The target is a DUF3224 domain-containing protein from Actinomycetes.

Target sequence: MGKTATGTMKWEPWQPQPYAVQDGGPVLSRGTVVNHYTGDLVATGALECLVLTEADGTSPFQGLERVTGSLDGRQGSFVFRLDGVVRPGTAEATLTVVPDSGTGDLKGLRGEARYTSGNVGPDGHAEFTFEYELD

Starting minibinder: DDDPVYIYQMNNIKPQTPEELKAAREKYGKRLEDLLERVRKEVIRKGAKEGDVFMVYYKPLGIVIFVRFENGNVELLQVYELPQ

Folding the sequences together gives this model.
Amino acid sequence: MGKTATGTMKWEPWQPQPYAVQDGGPVLSRGTVVNHYTGDLVATGALECLVLTEADGTSPFQGLERVTGSLDGRQGSFVFRLDGVVRPGTAEATLTVVPDSGTGDLKGLRGEARYTSGNVGPDGHAEFTFEYELD
Amino acid sequence: DDDPVYIYQMNNIKPQTPEELKAAREKYGKRLEDLLERVRKEVIRKGAKEGDVFMVYYKPLGIVIFVRFENGNVELLQVYELPQ
């Protein structure tokens, strides 16, 4: 029986580490982003990601995020796998719970989430929707 | 200076510490200051808005920097040397 959790996510300012670039080409970076979830998920996420930044600012990214906190009142941790894109002013991502990553009251957690943001500046946030099941 | 400066739009960048930024300014000296002035003029010409953040690659110094545009100036946020 599936459940839907909704809320918001805000991320802390981050320090990408560029590690490869060709003249006039995209820049590869890696980094850590700290995410703060509120709403039905009240948690902190630590995202390790790789980002490709194109000349116009379009930046596809991928990563793994360890999320620790409370989901609909159930305490534990789990891992999201993220695939997304940041653009000047916007962001969107698809998130999948890595199977068997749940701990505590979140053992057996499975699901998929999405977030979208129309404001990626310092005061911005993303709208977050998470469809999940517990064993 | 005819060497190209590559500028990419970015967001939500955390500044390095003042000590790290000072060290970078001392290490690169006038060359970094000249780069910052070139970046300032270029982002103004391209219509930069208050608070915009840019990533900048400058091959002659082998660095990538991040700057924020405010009040007609660019504030240095980060400096990274590219690995080989």

Nothing here was measured; all structures and effects on binding are computed predictions.

The first trial makes two swaps in the binder, Asn11Leu and Tyr57Leu. Asn11 sits in a loop against target Val120, and Tyr57, on strand 2, meets target Val21. The variant is predicted to perform worse than its parent, the starting design. Both leucines keep those contacts and Leu11 adds target Val86, but binder Lys14 and Pro15 lose their backbone hydrogen bonds to target Gln15, which may outweigh the gain.

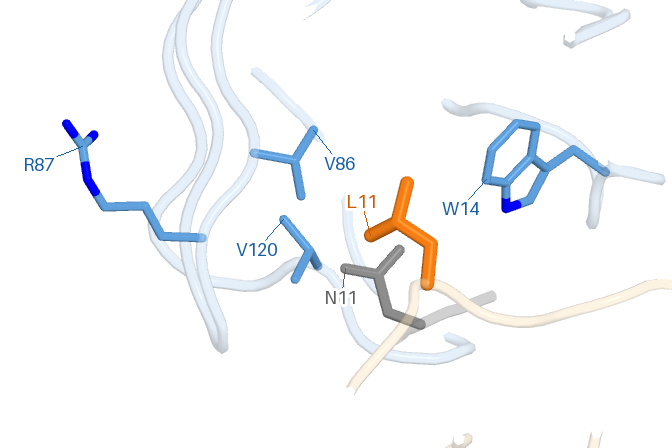
Asn11Leu near target Val86 and Val120, with the old side chain gray, the new one orange and target residues blue. Only one of the repeated predictions is pictured each time, with dashes for its possible hydrogen bonds; a bond that most other predictions lack is treated as absent in the text.

The next trial pairs Asn11His with Gln78Lys, where strand 4 rests on target Gln15. This variant is expected to bind worse. His11 hydrogen-bonds to target Trp14, but binder Asn12 loses its backbone pairing with that residue, apparently a poor exchange.

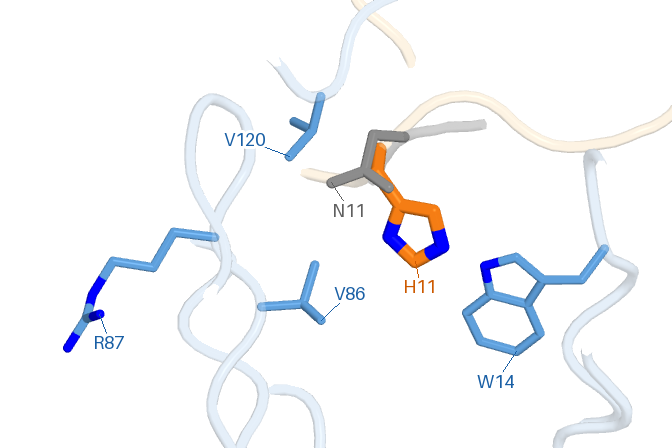
Asn11His beside target Trp14 and Val86.

Asn11Trp comes with Tyr6His, on strand 1, where the tyrosine touches target Asp23 and Gly24. Judged against the parent, the pair confers little change in predicted binding. Trp11 spreads over target Trp14, Ser59, Val86 and Val120, while His6 has no steady partner, so gain and loss may cancel.

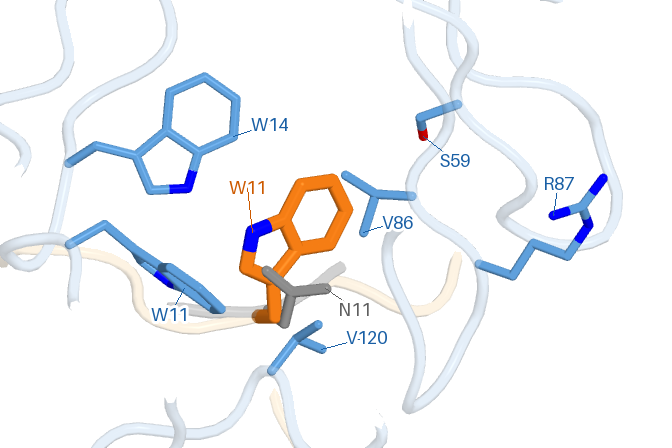
Asn11Trp among target Trp14, Ser59, Val86 and Val120.

Asn11Ser is tried with Ile7Arg, at a strand 1 position that grazes target Ala55. These swaps are expected to strengthen the complex, and the variant becomes the parent. Neither new side chain makes much contact, but binder Tyr6 takes over from Tyr8 in hydrogen-bonding to the target's Gly25 backbone. Strand 1 may be better seated, though neither swap can be credited alone.

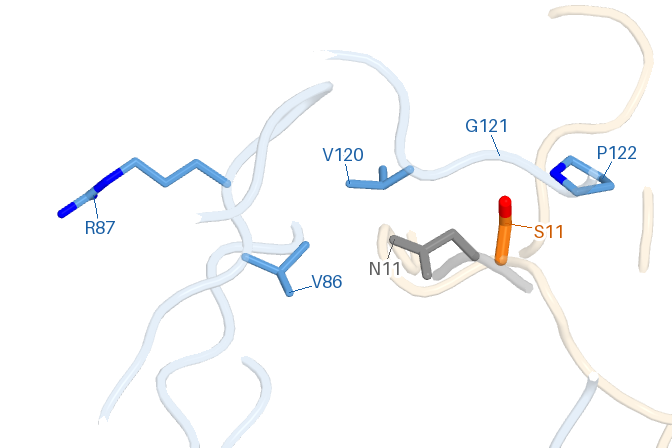
Asn11Ser near target Val120, Gly121 and Pro122.

Met55Lys and Tyr80Phe follow. Met55, on strand 2, lies against target Val27 and Thr53; Tyr80, on strand 4, covers target Pro16 through Pro18 and hydrogen-bonds to the Pro16 backbone. The variant is predicted to perform far worse than the parent and cannot be placed reliably on the target. A charge on a largely nonpolar patch and a missing hydroxyl are both plausible causes.

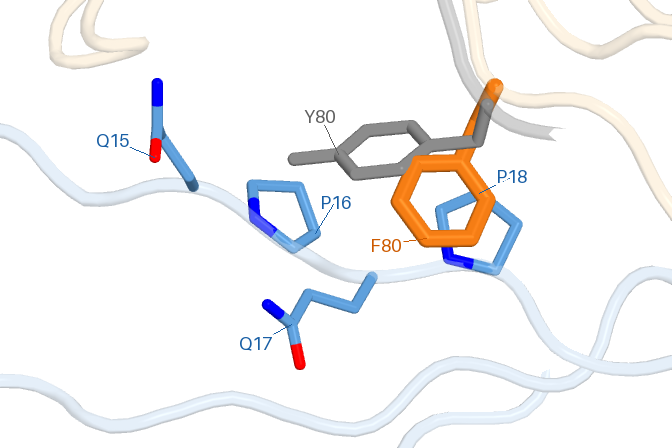
Tyr80Phe with target Pro16, Gln17 and Pro18.

Asp3Phe changes a strand 1 residue with no steady target contact, and Tyr8Phe a loop residue now lying on target Trp14, Pro16 and Thr53. Modelled binding improves, and both swaps are carried forward. Phe8 keeps Trp14 and Pro16, and binder Met10 gains a backbone hydrogen bond to target Trp14. A plain ring may suit these nonpolar neighbours, though Phe3, still off the interface, could act indirectly.

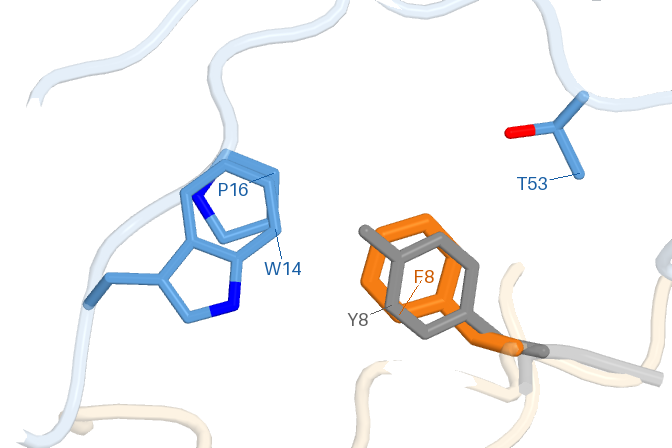
Tyr8Phe with target Trp14, Pro16 and Thr53.

Next come Tyr6Trp and Lys14Ile. Besides bonding to target Gly25, Tyr6 covers target Val27 and Thr53 through Ala55; Lys14 runs alongside target Pro13 through Gln15. Relative to the parent, the swaps confer greatly diminished predicted binding. Ile14 preserves the lysine's contacts, whereas Trp6 loses the hydrogen bond, Thr53 and Glu54, suggesting that the larger ring fits poorly.

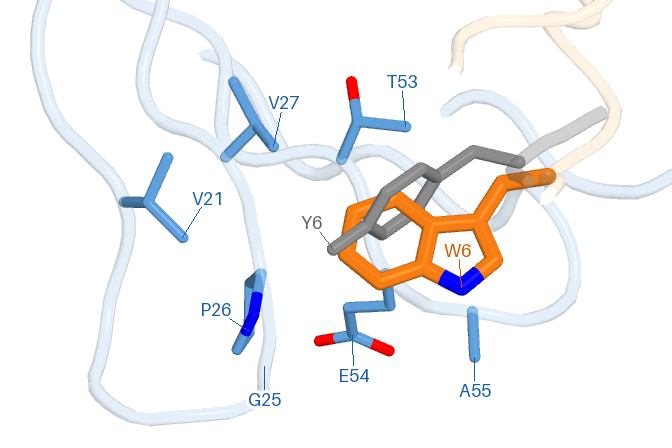
Tyr6Trp with target Gly25, Pro26, Val27 and Ala55.

Gln9Asp alters a loop residue touching target Gly57 and Val86 through Pro88, while Phe66Val removes a strand 3 ring from target Pro16 and Pro18. Together they are expected to weaken the complex greatly. Asp9 retains only Pro88, and Val66 has no lasting contact. Both side chains are probably too short.

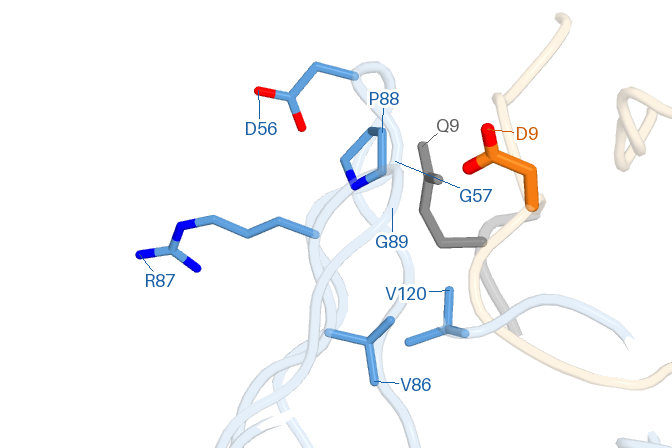
Gln9Asp near target Gly57, Val86, Arg87 and Pro88.

Tyr80Leu replaces the ring along target Pro16 through Pro18, and Leu82Trp enlarges a loop residue on target Pro18 and Tyr19. The variant's predicted performance falls below the parent's. Trp82 extends to target Ala20 and Val21, but Leu80 holds only Pro18 and cannot make the tyrosine's hydrogen bond. The added surface seems insufficient compensation.

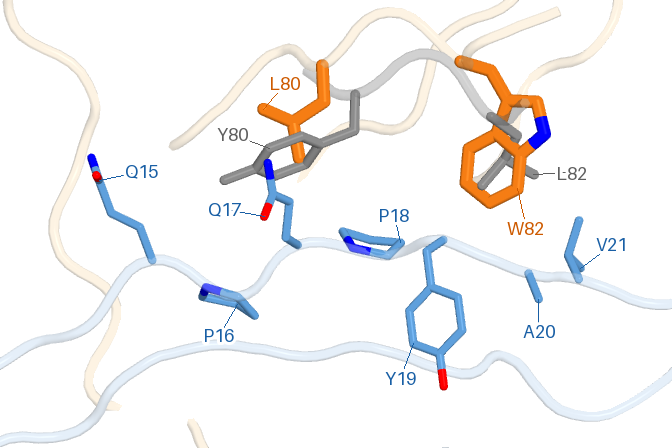
Leu82Trp and Tyr80Leu along target Gln15 through Val21.

Met10Ala and Ser11Ala trim the binder loop, where Met10 contacts target Trp14 and Val86, and Ser11 skims target Val120 through Pro122. The variant is expected to bind worse. Ala11 sits much as serine did, but Ala10 loses Val86 and the backbone hydrogen bond to Trp14. Methionine's long nonpolar chain probably helps anchor the loop.

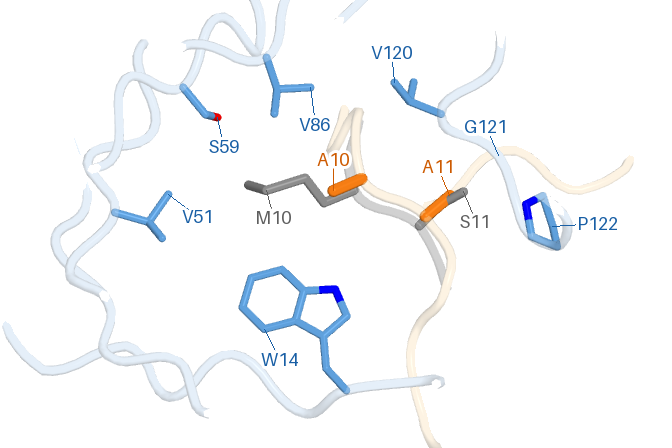
Met10Ala and Ser11Ala with target Trp14, Val86 and Val120.

Arg7Gly and Phe66Gly remove a side chain that brushes the target around Asp56, and the ring on target Pro16 and Pro18. Compared with the parent, computed binding is greatly diminished. Gly66 leaves both prolines, and binder Met10 and Lys14 each lose a backbone hydrogen bond to the target. The missing ring is again a suspect, and glycines may also loosen the strands.

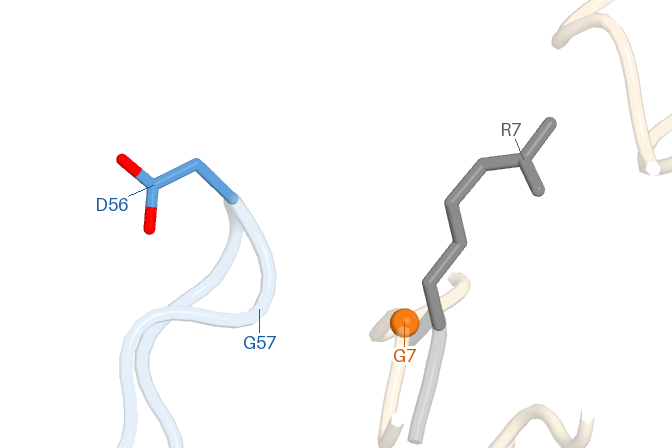
Arg7Gly beside target Asp56 and Gly57.

Tyr6Phe and Tyr80Trp replace the tyrosines that bond to the target backbone at Gly25 and Pro16, respectively. The pair is expected to weaken the complex. Trp80 keeps its hydrogen bond but no longer stacks against Pro16, and Phe6, lacking a hydroxyl, releases Gly25. Either loss could account for the result.

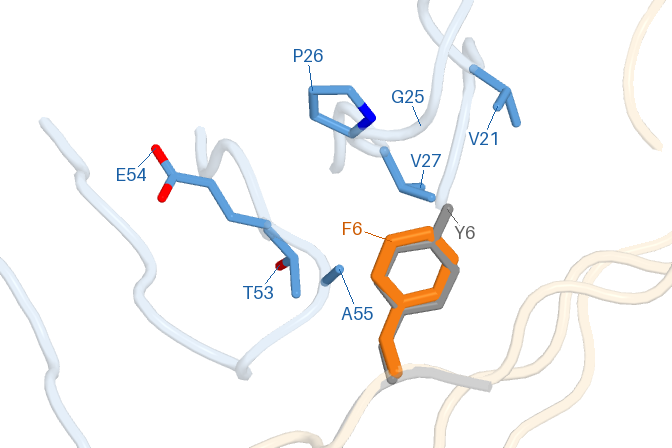
Tyr6Phe with target Gly25, Val27 and Thr53.

Lys14His, beside target Pro13 through Gln15, is combined with Leu82Ile, over target Pro18 and Tyr19. The variant is predicted to perform worse than the parent. Both new residues keep the old contacts, so the cause is unclear, although binder Asn12 stops packing against target Trp11 and binder Pro83 leaves target Tyr19.

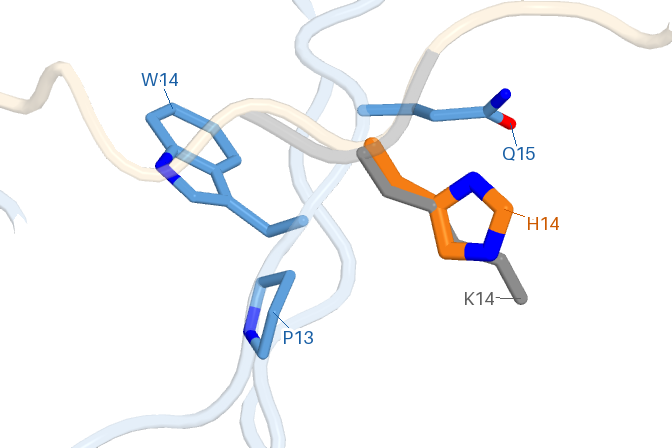
Lys14His alongside target Pro13, Trp14 and Gln15.

Pro4Arg changes a strand 1 residue without a steady partner, and Gln9Tyr the loop residue spanning target Gly57 and Val86 through Pro88. This variant is expected to bind better and becomes the parent. Arg4 only brushes target Gly24 and Gly25, and Tyr9 keeps just Gly57 and Pro88, so the contacts do not explain the gain. Perhaps a ring suits Pro88, or the strand forms more readily without proline.

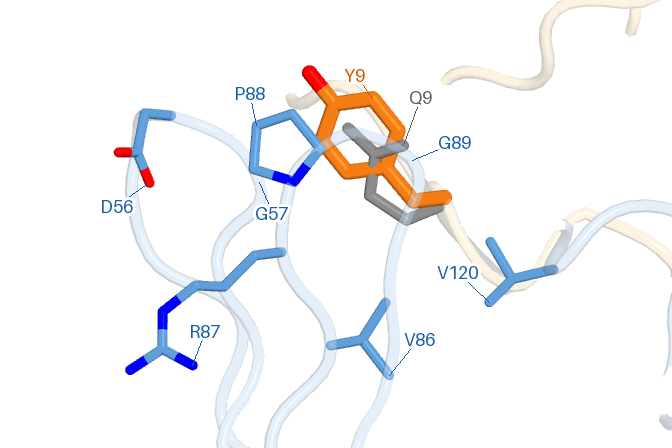
Gln9Tyr near target Gly57 and Pro88.

Ser11Thr adds a methyl group near target Val120 through Pro122, and Gln78Lys returns at the contact with target Gln15. Judged against the parent, they confer much poorer predicted binding. Their own contacts persist, but binder Met10, Lys14 and Pro15 lose backbone hydrogen bonds to target Trp14 or Gln15, suggesting a displaced loop.

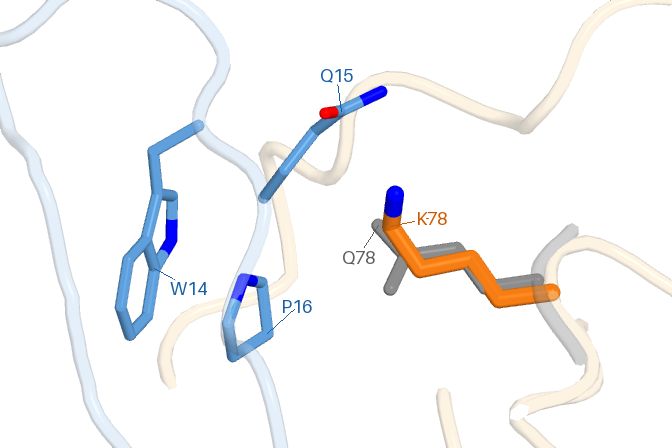
Gln78Lys with target Trp14, Gln15 and Pro16.

Phe8Ile removes the ring on target Trp14 and Pro16, and Leu82Lys puts a charge where leucine now meets target Pro18, Tyr19 and Val21. These swaps are expected to weaken the complex. Ile8 merely grazes target Thr53, and Lys82 keeps only Val21. A salt bridge from binder Lys59 to target Asp23 appears, but seemingly cannot repay the lost packing.

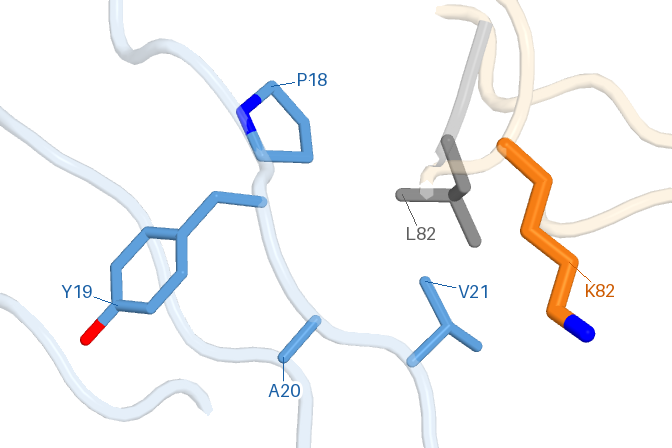
Leu82Lys near target Pro18, Tyr19 and Val21.

The best design overall carries Asp3Phe, Pro4Arg, Ile7Arg, Tyr8Phe, Gln9Tyr and Asn11Ser. It is predicted to bind far better than the start, with a confidently modelled interface.

Final sequence: DDFRVYRFYMSNIKPQTPEELKAAREKYGKRLEDLLERVRKEVIRKGAKEGDVFMVYYKPLGIVIFVRFENGNVELLQVYELPQ

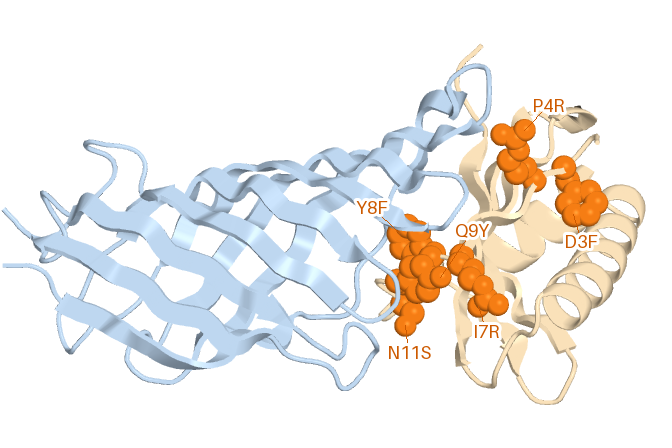
The final complex, with the target pale blue, the binder pale orange and side chains that differ from the start as orange spheres.

The predictions favor a binder that follows the target from Trp11 to Val21, pairing with its backbone and covering its rings. Binder Met10, Asn12, Lys14 and Pro15 supply backbone hydrogen bonds to target Trp14 and Gln15. Around them, the preferred binder side chains are aromatic at 8 and 66, long and nonpolar at 10, and leucine at 82. Tyrosines at 6 and 80 combine packing with hydrogen bonds to the target backbone, while binder Met55 covers target Val27 and Thr53, and binder Tyr9 meets target Pro88. Serine suffices at binder position 11, where no variant with a larger replacement improves.

Because the swaps come in pairs, individual preferences remain inferences. Still, the predictions argue against shrinking binder Phe66, replacing Tyr6 or Tyr80, placing lysine at 55, 78 or 82, or gaining side-chain contacts at the cost of the loop's backbone hydrogen bonds.